# A helical minibinder against a Leptolinea hydrolase

The starting design was a 77-residue helical minibinder lying across strands and loops of a gamma-glutamyl-gamma-aminobutyrate hydrolase family protein from Leptolinea. Every structure and outcome here came from prediction, and none was measured.

The target sequence: MTRPKIGVTVSSDENRDRTRALNLKEAYFTSIQKAGGEPVTFPMATPLDQLSGVLSGFQGILLTGGGDIDPALFDGQPHPRVYGIDPIRDQIEIELARYCADHKLPLLGICRGLQVMNVALGGTLYTDIADQLPGALKHPCYPDYPRDYLAHSVMIKVSTRLTAITGQSQMKVNSLHHQGIKDLSRELNLSAMAPDGLIEGAEIMFHPFYVGVQWHPECLPDSPSDQAIFSAFIRAASPEE

The starting design: DREEEAVAFRRDKLLEFLGLGPWREGTAIARRARAFIDDLKRARTAEEIDALIDAFYSGDEAFEEVLARDRDDFRRR

The two are predicted to dock like this:
């Protein structure tokens, strides 16, 4: 049995160093390994004209959490809380999201990764939820709370891949972000929403697997519904189905 | 006013969320969804909206049947 090779993008944040980046990557790698995949760090320096050749060596892509997406990429207004912008990461991950959508390559987007999926396909973000979403819940819960703190519920939309994966119409989830989806791309189907109206999940119907969630299932290893997301991703990435 | 704006925004987003996924006509869950939608339109406070969400999503065998059917329908696509 051949383990599908999953390209994992490098996490980025305002206080990044090599030790911190490796520690945050461990949760993603462990989740993929437990689900039966082979996690490999994606080569983030790949020139765009070589991307399709590099991608032929992967059976799936995981877009990880990280720093903020540059507001210029979704026609957003500057905001004092925007930080950790990584133009190289923004550029290549947007191309990865577009490529996977177009070429039916399995893709899972987590937190920042969901936002990248949306921006890549023409959607927009709130640059800061607390300032821009009326009546917003607290979404940036770390470090006030542990990363696995279940911050709020999400409603999961019936007739979506996400309901089939999780077996749930509502879940309690963690929350580690201050940006979020404002206008969903027309190429994406809404799959989850928080009680404050924030989009928390989106997918492409009729794709082997193109799913994004705003929370962090990799930090919830004891949650069967959250681990089912990784299991479904790796199953879709497996050559033999 | 700001509270009213937040409640109206939240109500409108929830109505869009529910309306984009039409429930199969003639089922118990479809009747519950329409009642939930009607009650949401009348809600004036965040507490009312929270209570309506909780009531709709509380455990129910009919709702679990919809989830099982979704798995079957999704698999056929």
């Amino acid at each position: 049995m051949t383990r599908p090779k999953i390209g994992v993008t490098v996490s980025s944040d305002e206080n990044r160093d090599r030790t911190r980046a490796l520690n945050l990557k461990e949760a993603y790698f462990t989740s993929i390994q437990k689900a039966g995949g082979e996690p490999v760090t994606f080569p983030m320096a790949t020139p765009l004209d070589q991307l399709s050749g590099v991608l032929s060596g992967f059976q799936g892509i995981l877009l990880t959490g990280g720093g903020d997406i540059d507001p210029a990429l979704f026609d957003g207004q500057p905001h004092p809380r925007v930080y950790g912008i990584d133009p190289i990461r923004d550029q290549i991950e947007i191309e990865l999201a577009r490529y996977c959508a177009d070429h039916k390559l399995p893709l899972l987007g987590i937190c920042r990764g969901l936002q990248v999926m949306n921006v890549a396909l023409g959607g927009t973000l709130y640059t800061d939820i607390a300032d821009q979403l009326p009546g917003a819940l607290k979404h940036p819960c770390y470090p006030d709370y542990p990363r696995d703190y279940l911050a709020h519920s999400v409603m999961i939309k019936v007739s979506t891949r996400l309901t089939a994966i999780t077996g749930q119409s509502q879940m309690k989830v963690n929350s580690l972000h201050h940006q979020g989806i404002k206008d969903l791309s027309r190429e994406l189907n809404l799959s989850a929403m928080a009680p404050d109206g924030l989009i928390e999940g989106a997918e492409i119907m009729f794709h082997p697997f193109y799913v994004g969630v705003q929370w962090h299932p990799e930090c919830l290893p004891d949650s069967p519904s959250d681990q089912a997301i990784f299991s479904a991703f790796i199953r879709a990435a497996s050559p033999e189905e | 006013d700001r509270e009213e704006e937040a409640v109206a925004f939240r109500r409108d987003k929830l109505l869009e969320f529910l309306g984009l996924g039409p429930w199969r006509e003639g089922t118990a869950i479809a009747r519950r969804a329409r009642a939930f939608i009607d009650d949401l339109k009348r809600a004036r406070t965040a507490e009312e909206i929270d209570a309506l969400i909780d009531a709709f999503y509380s455990g129910d065998e009919a709702f679990e049947e919809v989830l099982a059917r979704d798995r079957d329908d999704f698999r056929r696509r």

Residues numbered above 100 belong to the target, and the rest, including every mutation, to the binder. Helix 1 ran from the target's P134 past M193 to M155, with F17 nestled among M155, I156, K157, L190, A192 and M193. Helix 3 brought I53 and Y57 against M155, while helix 4 followed the stretch from V158 to S169.

## Helix 1 and helix 4

F17V+D70I+F74W was far inferior to the start by the score. No reliable binding arrangement emerged. The mutations shortened the side chain at 17, removed D70's hydrogen bonds to S159 and enlarged the ring beside R161, and their effects could not be separated.

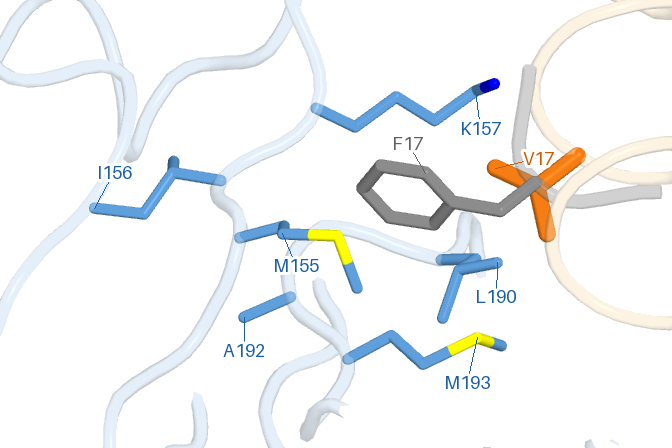
F17V laid onto the earlier pose near M155, K157, L190 and M193, with the old side chain gray, the new one orange and target residues blue. The close-ups each come from a single predicted structure, whose polar contacts are dashed; the text goes by what most predictions agree on, which may be fewer bonds.

R10S, on its own, was also far inferior, with no dependable pose. This helix 1 arginine had rested on D196 and hydrogen-bonded to the backbone of P195. Serine was probably too short to reach that loop, and it offered no positive charge near the aspartate.

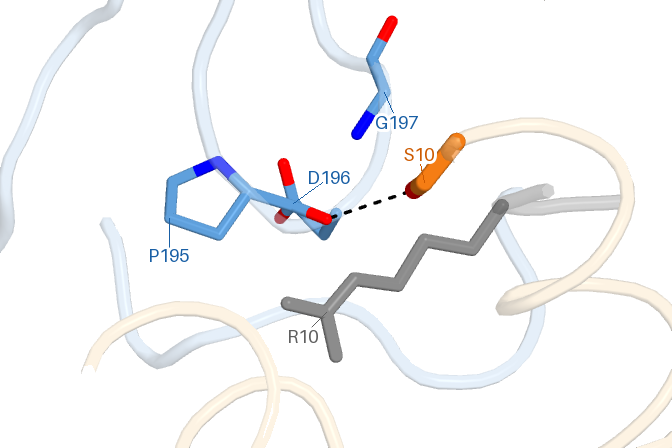
R10S beside the target's P195, D196 and G197.

L67A scored far below the start. The model could no longer place the binder with confidence. From helix 4, the leucine had touched T163, G167, Q168 and S169, and a lone methyl group presumably left that surface uncovered.

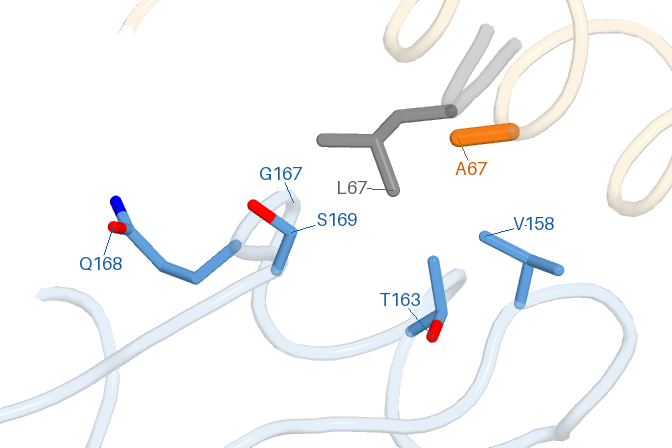
L67A with the target's T163 and G167 to S169.

F9W+L20Q+Y57H proved inferior by the score. W9 kept L133 but traded P134 for G197. Q20 gained a hydrogen bond to K157 and H57 gained bonds to S169, while L67 lost its contact with S169. Extra hydrogen bonds were no guarantee of improvement, perhaps because polar groups must give up water to form them.

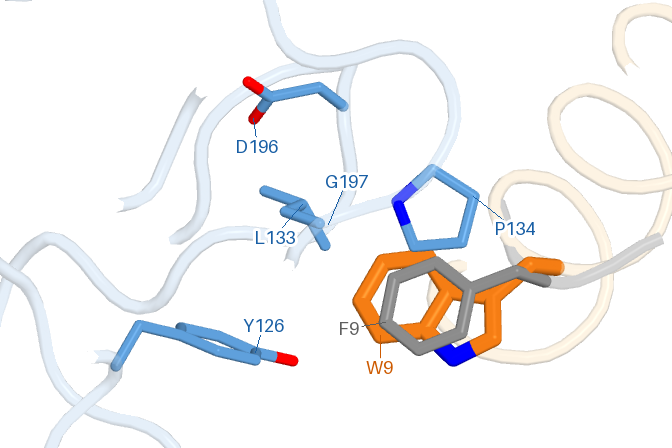
F9W near the target's L133, P134 and G197.

A6E+L14A+F63I was far inferior, and its placement was uncertain. It put a charge where A6 had met P134, trimmed L14 over M155 and removed the ring against S169. Any of these could have disturbed the packing.

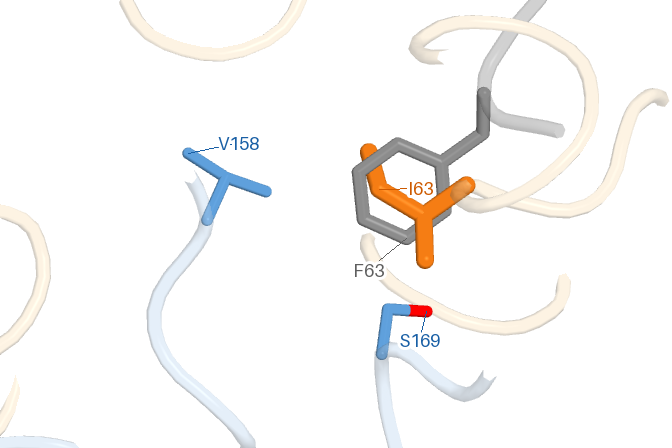
F63I laid onto the earlier pose beside V158 and S169.

F63W was superior by the score and became the best design so far. The phenylalanine on helix 4 had touched only S169, whereas tryptophan reached V158 as well. Its broader ring seemed to bridge the two sides of this target loop.

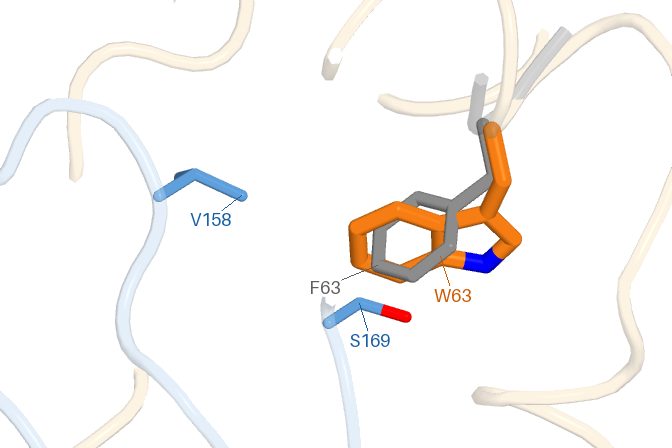
F63W with the target's V158 and S169.

## The surface around K157 and V158

F17L+W23Y+Y57F fell far below the F63W design. With no trustworthy pose, the cause stayed open. The variant had lost the ring at 17, shrunk the loop residue on V158 and removed a hydroxyl from the residue facing M155, S169 and Q170.

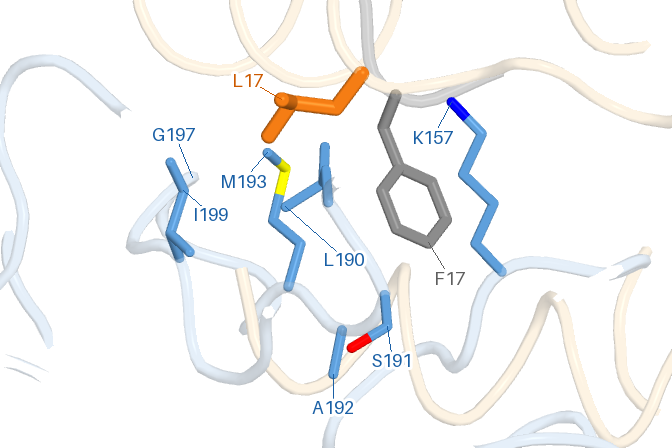
F17L laid onto the earlier pose near K157, L190, A192 and M193.

L20D+I29L+V66Q came out superior, and all three mutations were carried forward. Position 20, on helix 1, and position 29, on helix 2, had no lasting target contact before or after, and Q66 lay against V158 as valine had. R10 moved its hydrogen bond from the backbone of P195 to that of G135. These contacts did not readily explain the gain.

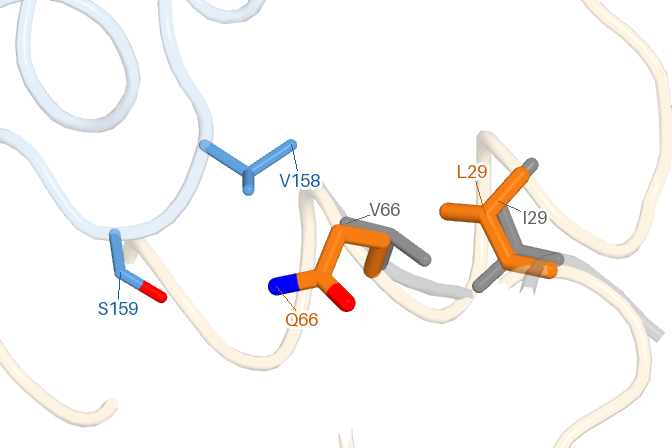
V66Q and I29L, with the target's V158 and S159.

K13T+F17W+P22S was about level by the score, so it was not kept. W17 preserved all of phenylalanine's contacts, including the backbone hydrogen bond to K157, which suggested room for a larger ring. T13 lost G197, and S22 only grazed the loop that proline had rested on. Elsewhere, D20 formed a salt bridge with K157 while F9 left P134, so gains and losses may have cancelled.

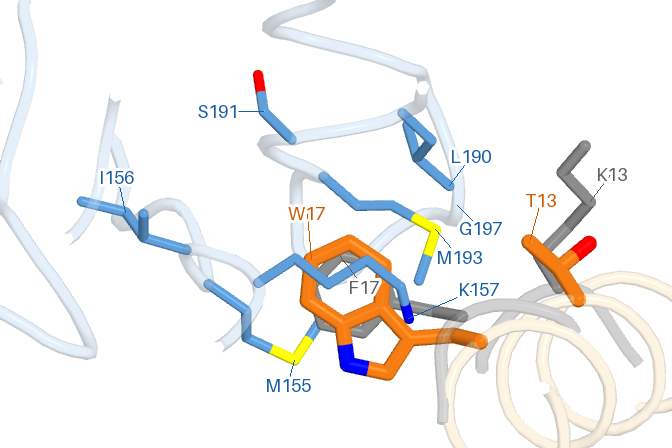
F17W and K13T near the target's M155, K157, M193 and G197.

E5S+R10Y+F17K was far inferior to the best design so far. No convincing complex formed. Serine shortened the residue on P134, tyrosine replaced the arginine on D196, and lysine put a charge into a largely nonpolar site beside the target's own K157. The last two looked costly, though neither was isolated.

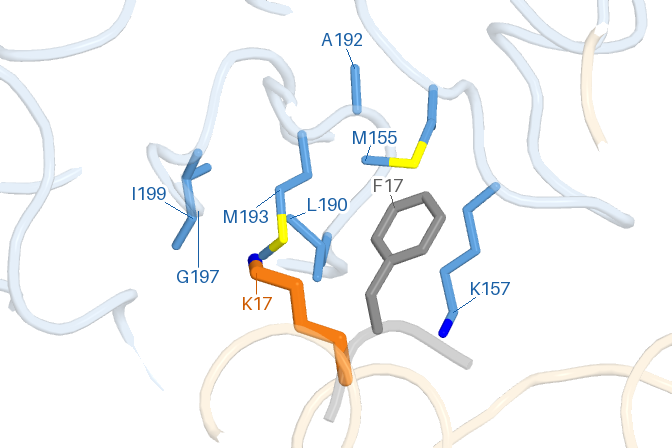
F17K laid onto the earlier pose near M155, K157, L190 and M193.

With F17P alone, the score was again far inferior. The pose could not be settled. Proline lacks phenylalanine's reach and cannot donate a backbone hydrogen bond, so it probably both emptied the site and distorted helix 1.

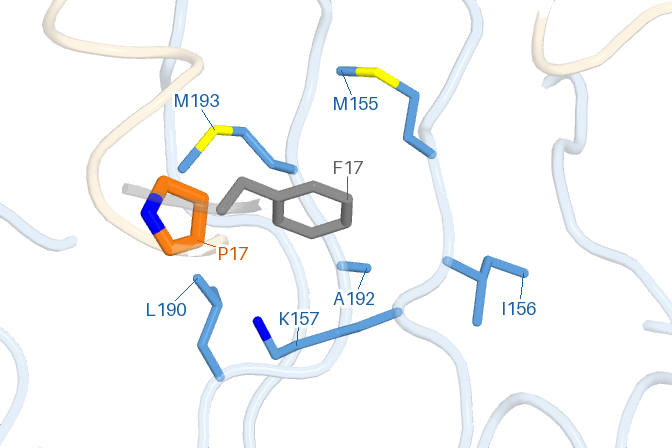
F17P laid onto the earlier pose among M155 to K157, L190, A192 and M193.

L18V+W23Y+T27S was superior by the score and took over as the best design so far. Y23 stayed on V158, and positions 18 and 27 remained without any regular target contact. G21 gained a backbone hydrogen bond to K157 as P22 came off V158. The binder's loop may have settled more favorably, but no single mutation could be credited.

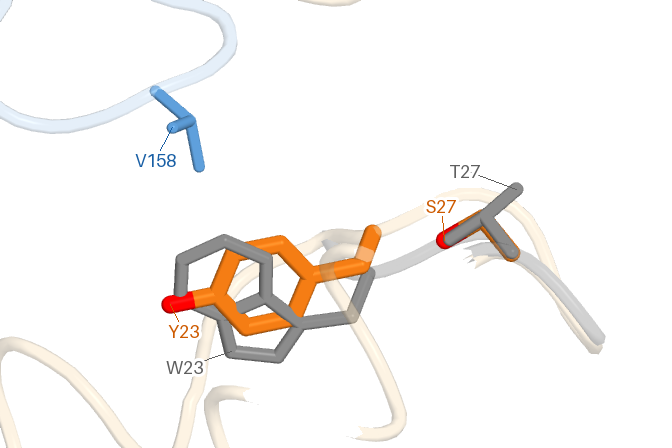
W23Y and T27S, with the target's V158.

## The binder's loop and the flanking helices

F17L+P22R+L67I scored as far inferior. The binder shifted, leaving L17 brushing F206, R22 brushing K104 and I67 with no stable partner. The bond from G21 to K157 disappeared too.

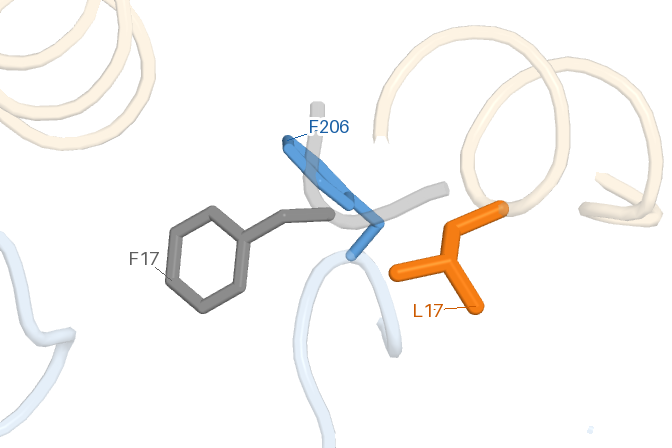
F17L near the target's F206, with the old binder laid onto the new pose.

F17L+P22R+Y57F was roughly equal to the best design so far and did not replace it. L17 held M155, K157, L190 and M193, but lost I156, A192 and its backbone hydrogen bond. R22 kept the backbone bond to S159, F57 added one to Q170, and G21 lost its bond to K157. Leucine could therefore serve at 17 in this setting. The comparison with the preceding variant cast suspicion on L67I, whose branching near the backbone may have fitted poorly, although Y57F might also have compensated here.

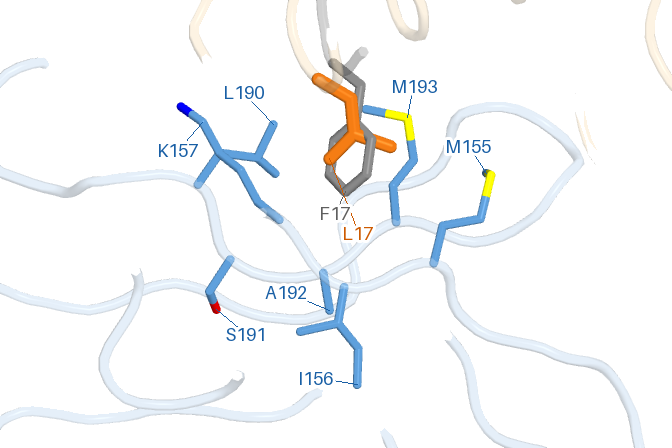
F17L among the target's M155, K157, L190 and M193.

By the score, E5K+Y23F+W63L was inferior. K5 and F23 only skimmed P134 and V158, and L63 retained S169 but no longer reached V158. A new hydrogen bond from Q66 to S159 did not rescue the variant. Thinner coverage of V158 was a plausible cause, consistent with the earlier gain from F63W.

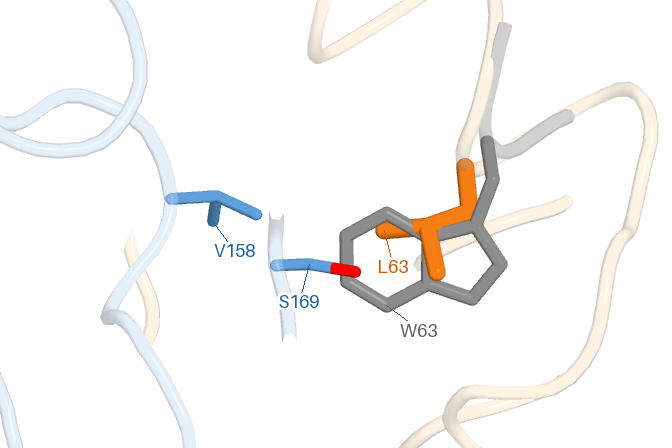
W63L beside the target's V158 and S169.

L14F+Y23R+L67S turned out far inferior. F14 spread from M155 onto M193, A194 and P195, but R23 came away from V158 and S67 kept only G167. Both F17 and G21 lost their backbone bonds to K157. The bulkier residue at 14 may have pushed helix 1 out of position, or the losses at 23 and 67 may have been enough.

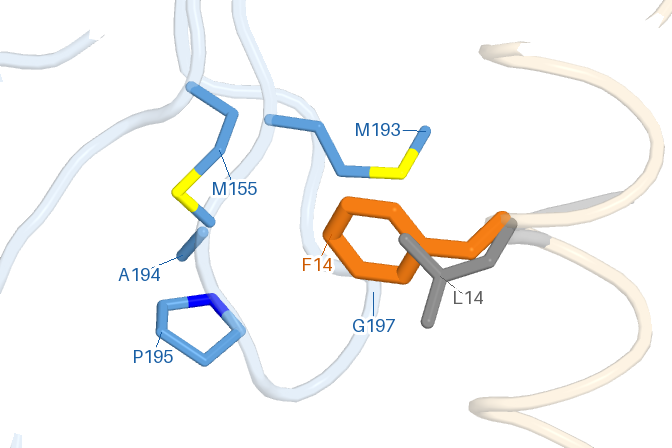
L14F near the target's M155 and M193 to P195.

## What the target wanted

The best design overall carried L18V+L20D+W23Y+T27S+I29L+W63 in place of F63, together with V66Q. It was far superior to the start by the score, and its interface was predicted with confidence.

Its sequence: DREEEAVAFRRDKLLEFVGDGPYREGSALARRARAFIDDLKRARTAEEIDALIDAFYSGDEAWEEQLARDRDDFRRR

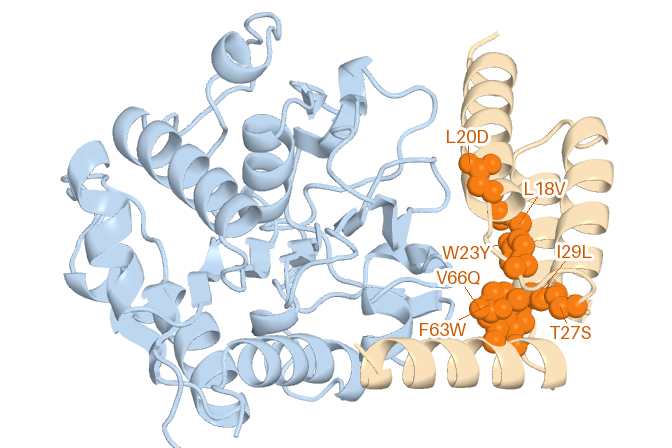
The final complex, with the target pale blue, the binder pale orange and side chains that differ from the start as orange spheres.

The predictions favored a sizeable hydrophobic side chain at binder position 17, set among the target's M155, K157, L190 and M193. Phenylalanine was retained, tryptophan and leucine each appeared in a variant that held level, and proline was strongly disfavored. They also favored arginine at 10 against D196 and leucine at 67 against G167 and Q168. Shortening either one alone was very costly, and every variant that replaced either fared far worse.

Around V158, the predictions favored tryptophan at 63, the only isolated improvement, with tyrosine at 23 alongside it. L14 and Y57 covered M155, while the binder's loop backbone and D70 supplied hydrogen bonds to K157 and S159, though these were never tested separately. The modelled preference was to preserve that nonpolar packing and backbone pairing, avoid proline or charge at 17, and not count on extra hydrogen bonds to make up for lost fit.